How does a small protein grip a surface where greasy side chains lie right beside charged ones? Covering the first kind releases water favorably, while covering the second can be costly. That was the problem posed by a largely helical site on a DUF6455 domain-containing protein from Paracoccaceae.

The target had this sequence: MGLFSRISQSADLVHGMAARLGADVTNPILRNPDQGALDFRAMILRCSACTDQVGCANLQARCTHLENAPAYCLNKAEFDPPTT

The starting design was a minibinder of 93 residues: SNAFDKISEEDLEEIIELIKNKSEDEVADRVLELFNDDREVIGAFIFMLFVKVGIDLDLGLALGFAAKHAKSRKELKKAIKAAARVIRNHLNN

All the structures here were modeled rather than measured, so every effect on binding is a prediction too.

At the start, the binder leaned mainly on helix 4. Its D58 paired with target R41, while its L59, A62, L63, F65, A66 and H69 lay across a surface that included target H15, I29, L30, P33, A37 and F40. From helix 5, binder K78 reached target L30. Each new design was built on the best design so far and compared with it, and substitutions were carried forward only when it ranked higher.

The first substitution, A82I in helix 5, was predicted to boost binding greatly. Alanine had only grazed target P33, whereas isoleucine rested against both P33 and L30. The longer, branched side chain probably filled a gap over these nonpolar residues. This became the best design so far.

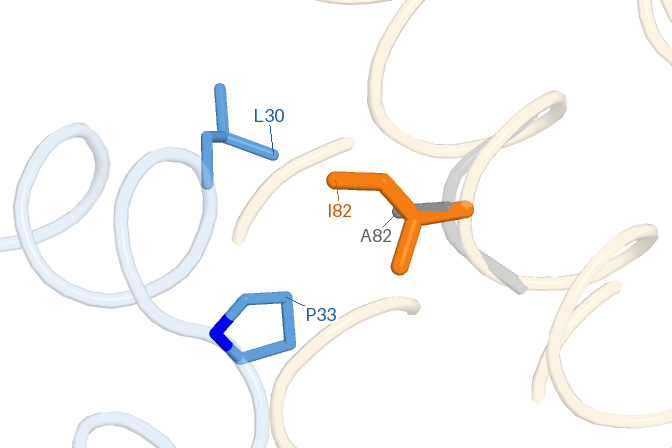
A82I is shown with target L30 and P33, with the old side chain gray, the new one orange and target residues blue. Throughout, dashed lines are the polar contacts of just the one model drawn; the text follows the consensus of the predictions, so the two can differ.

Next came A66N with H69S in helix 4, and predicted affinity was far lower. Binder A66 had nestled against target T26 and L30, and binder H69 against target H15. The variant could not be placed reliably on the target, so crowding by asparagine and lost reach with serine both remained possible explanations.

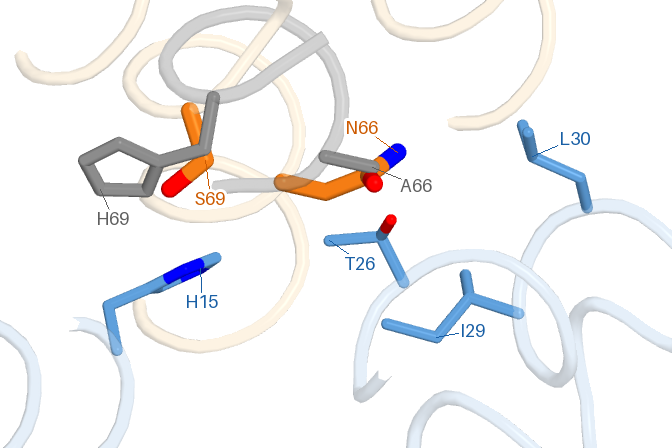
A66N and H69S are shown with target H15, T26, I29 and L30.

Pairing L63I in helix 4 with A79T in helix 5 was predicted to be strongly deleterious. Position 63 kept a faint contact with target I29 but lost its brush with L30. The new threonine settled against target L30, while binder K78 lost its hold there. Threonine may have disturbed that packing, though its effect could not be separated from that of isoleucine.

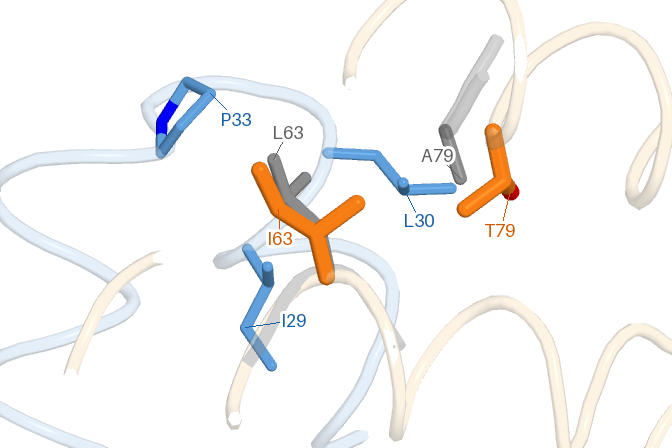
L63I and A79T appear beside target I29, L30 and P33.

K78R, in helix 5, was predicted to be neutral. Like lysine, arginine lay against target L30, and it added a hydrogen bond to that residue's backbone. Such a bond may do little more than replace one to water. The binder kept its lysine.

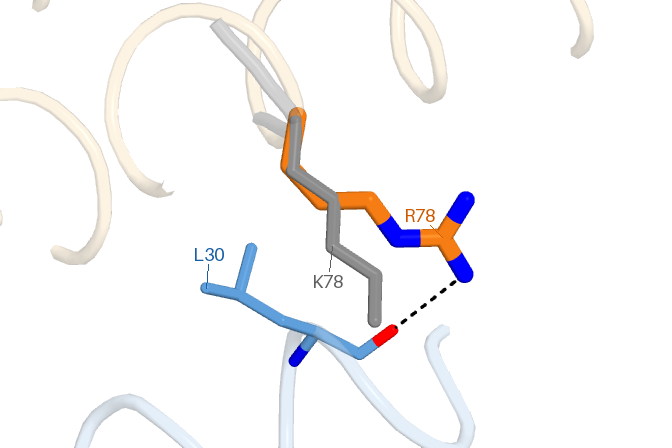
K78R is shown next to target L30.

The design with A66H alone ranked far lower. Alanine's methyl group had fitted against target T26 and L30, and with histidine no dependable bound arrangement emerged. The likeliest reading was that the two proteins approached too closely here to admit a ring.

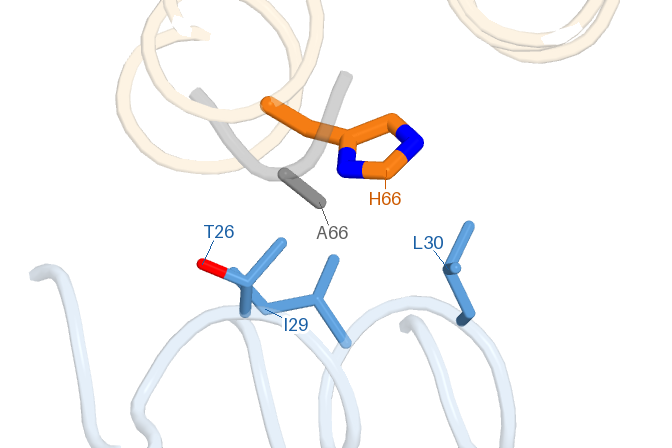
A66H is shown with target T26, I29 and L30.

Together, L61H, A62Q and K68A in helix 4 were expected to reduce affinity sharply. Binder L61 had covered target F40, binder A62 had sat among target I29, A37 and F40, and binder K68 had just reached target D12. The new complex was too uncertain to interpret. Glutamine in alanine's snug, nonpolar spot was a plausible culprit, but any of the substitutions could have contributed.

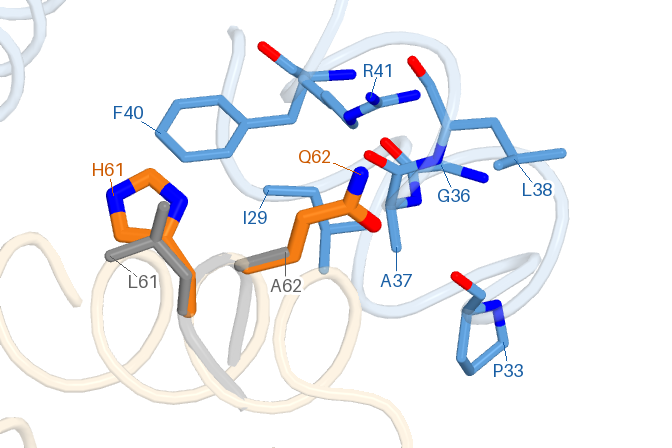
L61H and A62Q, laid onto the earlier design's pose, are shown with target I29, P33, G36, A37, L38, F40 and R41.

Another design combined D58W, F65Q and I82F, and it ranked far lower. It gave up the binder's salt bridge to target R41, the aromatic ring spanning target A11, H15, V25, T26 and F40, and the isoleucine over target L30 and P33. With so much altered and no trustworthy model of the complex, the blame could not be apportioned.

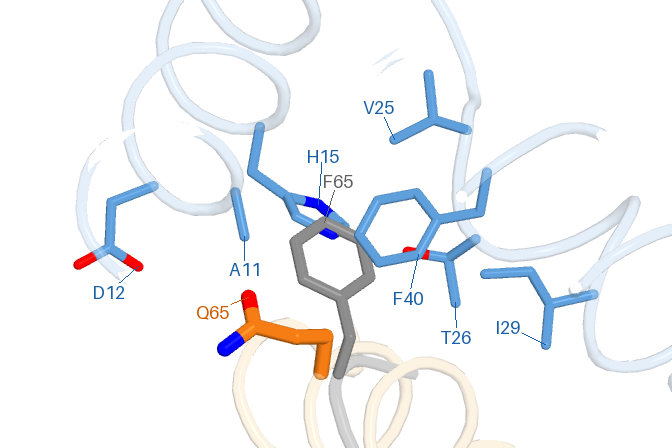
F65Q is shown among target A11, D12, H15, V25, T26, I29 and F40.

D58L with A66L was predicted to diminish binding greatly. Leucine could not replace aspartate's charge pairing with target R41, and at position 66 it brought bulk to the space beside target T26 and L30. Either might have explained why the binder found no convincing placement.

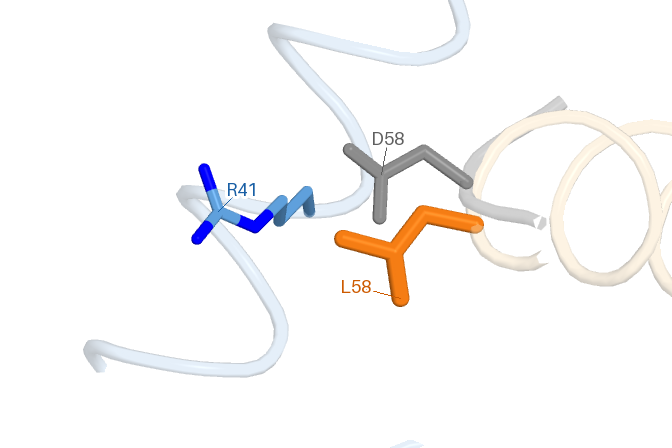
D58L, laid onto the earlier design's pose, is shown with target R41.

With L59Q in helix 4, predicted affinity was much lower. Glutamine kept leucine's contacts with target P33 and A37 and even added a hydrogen bond to target D34, so the contacts alone did not explain the drop. Perhaps an uncharged hydrogen bond was too little payment for setting a polar group on a nonpolar patch.

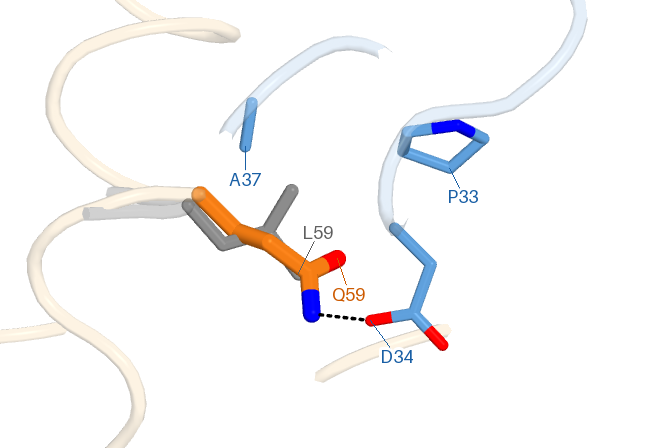
L59Q appears with target P33, D34 and A37.

The combination of L59F and K68Y was predicted to be highly deleterious. Aromatic rings replaced both the leucine on target P33 and A37 and the lysine at the fringe of target D12. They may have been too bulky, but the binder's position was too doubtful to say.

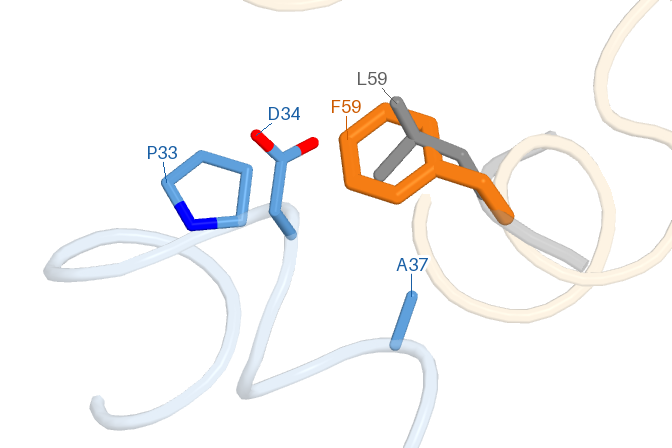
L59F, laid onto the earlier design's pose, is shown with target P33, D34 and A37.

L59K, L61F and K78R, made together, were expected to enhance affinity. Binder K59 let go of target P33, stayed on A37 and formed a salt bridge with D34, a charge pairing that glutamine could not offer. Binder F61 kept the contact with target F40 and extended to I7. Binder R78 again bonded to the backbone of target L30, and binder L63 settled onto target I29.

Since K78R alone had been neutral, the gain probably came from position 59, position 61 or both. All three substitutions joined A82I in the best design so far.

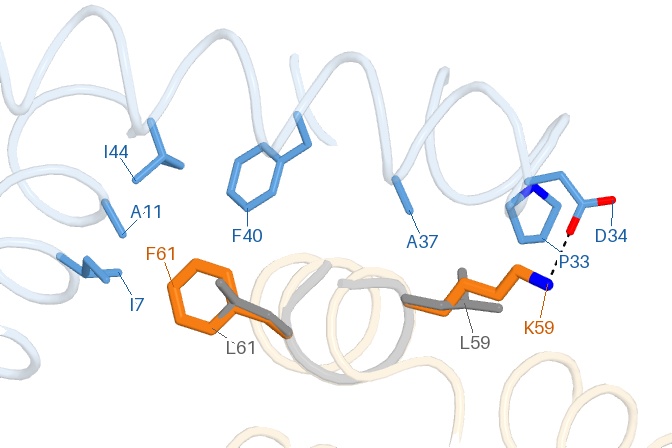
L59K and L61F are shown with target I7, A11, P33, D34, A37, F40 and I44.

H69K with I82V was predicted to be beneficial. Lysine gave up histidine's hydrogen bond to target H15 but still lay against that residue, and it formed a salt bridge with target D12. The smaller valine held target P33 and no longer reached L30.

Elsewhere, binder F61 gained target I44 and binder V86 gained target P33. Binder A62 lost target F40, binder F65 lost target V25, and binder K71 lost a salt bridge to target D24. The new charge pair was an appealing explanation, though this design alone could not establish it. Both substitutions were carried forward.

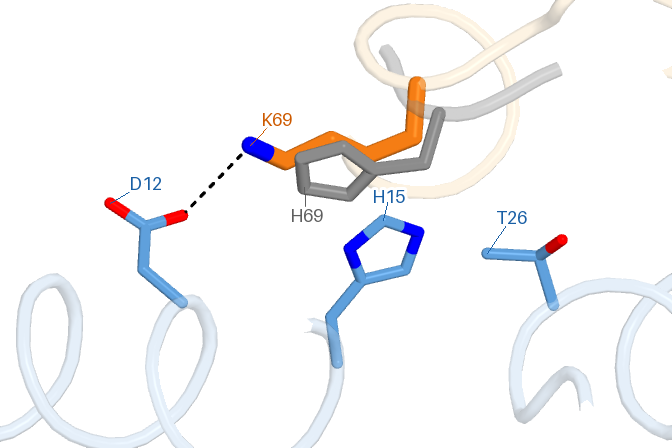
H69K is shown beside target D12, H15 and T26.

F65H, in helix 4, was predicted to diminish binding severely. Histidine retained contact with target A11, D12 and F40 but lost H15 and T26, and binder A66 also came away from target T26. The smaller, more polar ring apparently could not fill this central space as phenylalanine had.

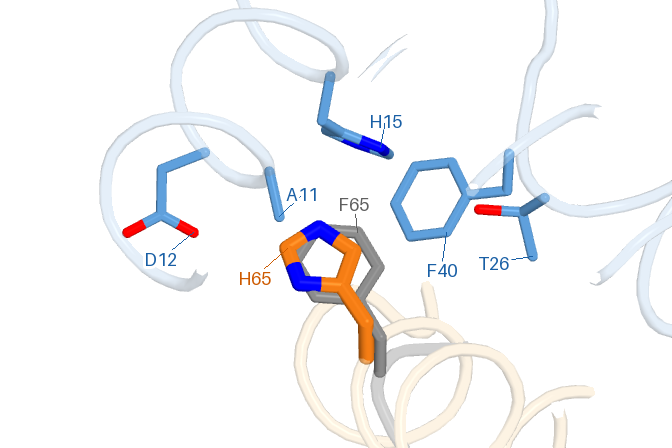
F65H appears among target A11, D12, H15, T26 and F40.

Restoring isoleucine through V82I left predicted affinity about the same. Position 82 regained target L30, which binder E75 now touched as well, and binder F4 met the target's own F4. In exchange, binder R78 lost a hydrogen bond to target N27, and binder V86 left target P33. The tie suggested that H69K had driven the earlier gain. Valine stayed.

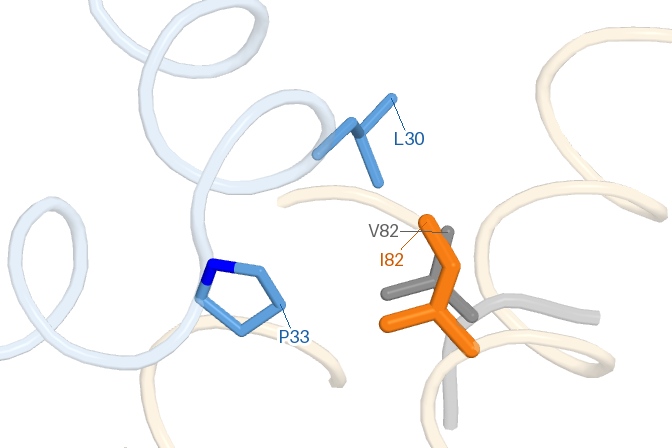
V82I is shown with target L30 and P33.

The design carrying F61R ranked lower. Phenylalanine had lain across target I7, A11, F40 and I44, while arginine only skimmed target I7, R41 and I44. Leaving that hydrophobic patch uncovered was the probable cost, perhaps compounded by bringing a positive charge near target R41.

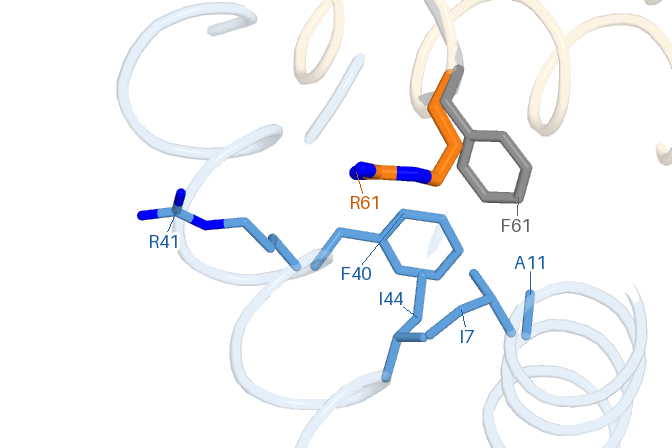
F61R is shown with target I7, A11, F40, R41 and I44.

A66T was predicted to be neutral. Threonine preserved alanine's contacts with target T26 and L30, and binder V82 picked up target L30. There seemed to be room for a compact branched residue, although the designs with asparagine, histidine or leucine here had all ranked far lower. Alanine was retained.

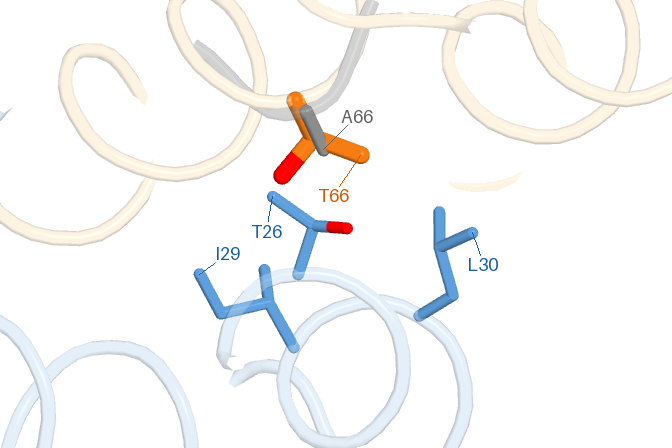
A66T appears beside target T26, I29 and L30.

Combining F65H with K69L was expected to reduce affinity greatly. This time binder H65 hydrogen-bonded to target H15 and kept F40, but lost A11, D12 and T26. Binder L69 still touched target H15 without the salt bridge to D12, and binder F61 slipped off target A11 and I44. Because F65H alone had already ranked far lower, the separate cost of K69L was unclear.

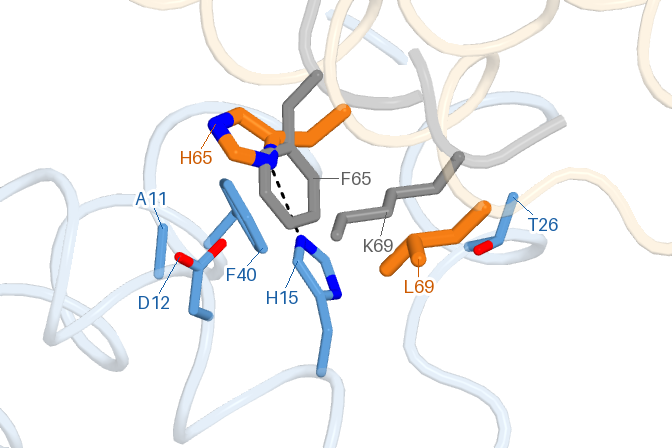
F65H and K69L are shown with target A11, D12, H15, T26 and F40.

With L63F, predicted affinity was lower. Phenylalanine kept target I29 and added P33, and binder A79 and V82 both gained target L30, while binder V86 lost target P33. These contacts gave no clear reason for the decline, though the ring may have strained the fit between helices 4 and 5. Leucine remained.

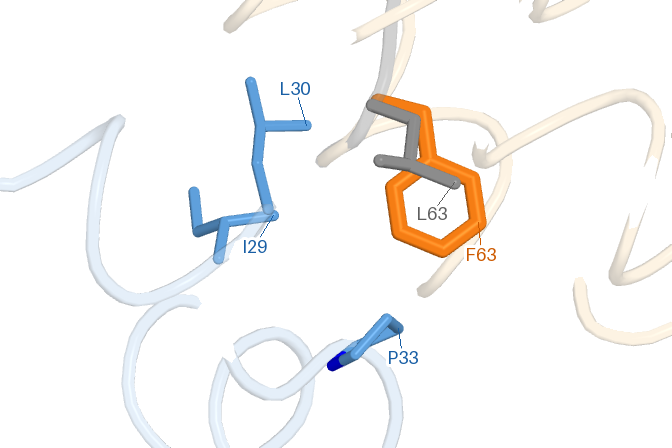
L63F is shown next to target I29, L30 and P33.

The best design overall therefore carried L59K, L61F, H69K, K78R and A82V relative to the start. It ranked far higher than the starting design, and its interface was modeled with confidence.

Its sequence was: SNAFDKISEEDLEEIIELIKNKSEDEVADRVLELFNDDREVIGAFIFMLFVKVGIDLDKGFALGFAAKKAKSRKELKRAIKVAARVIRNHLNN

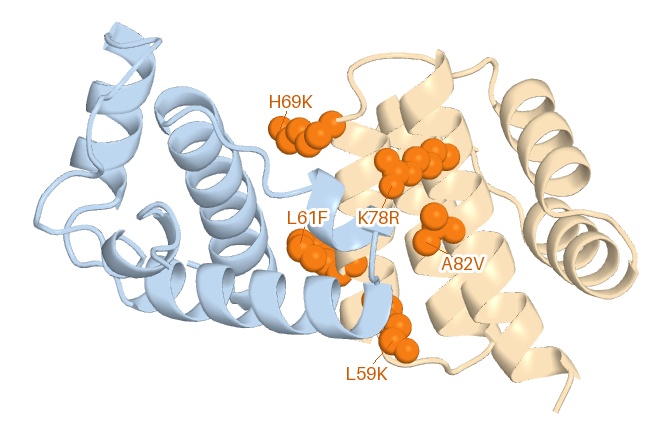
The whole final complex is shown with the target pale blue, the binder pale orange and the side chains that differ from the start as orange spheres.

So what did this target want from a binder? The predictions favored a helix with a hydrophobic center, with binder F61 over target I7, A11, F40 and I44, and binder F65 between target H15, T26 and F40. Around that center they favored complementary charges, pairing binder D58 with target R41, binder K59 with target D34, and binder K69 with target D12.

Where the proteins came closest, the predictions favored small side chains: alanine or threonine at binder position 66, and probably alanine at 62, which was never changed alone. Leucine was preferred at 63. On helix 5, position 82 did best with valine or isoleucine against target P33, while lysine and arginine served equally at 78 against target L30.

The things to avoid were polar replacements for the binder's central rings, bulk at 63 or 66, and glutamine at 59. An added hydrogen bond was not enough by itself to raise predicted affinity, and the higher-ranking designs combined close nonpolar packing with charges placed opposite their partners.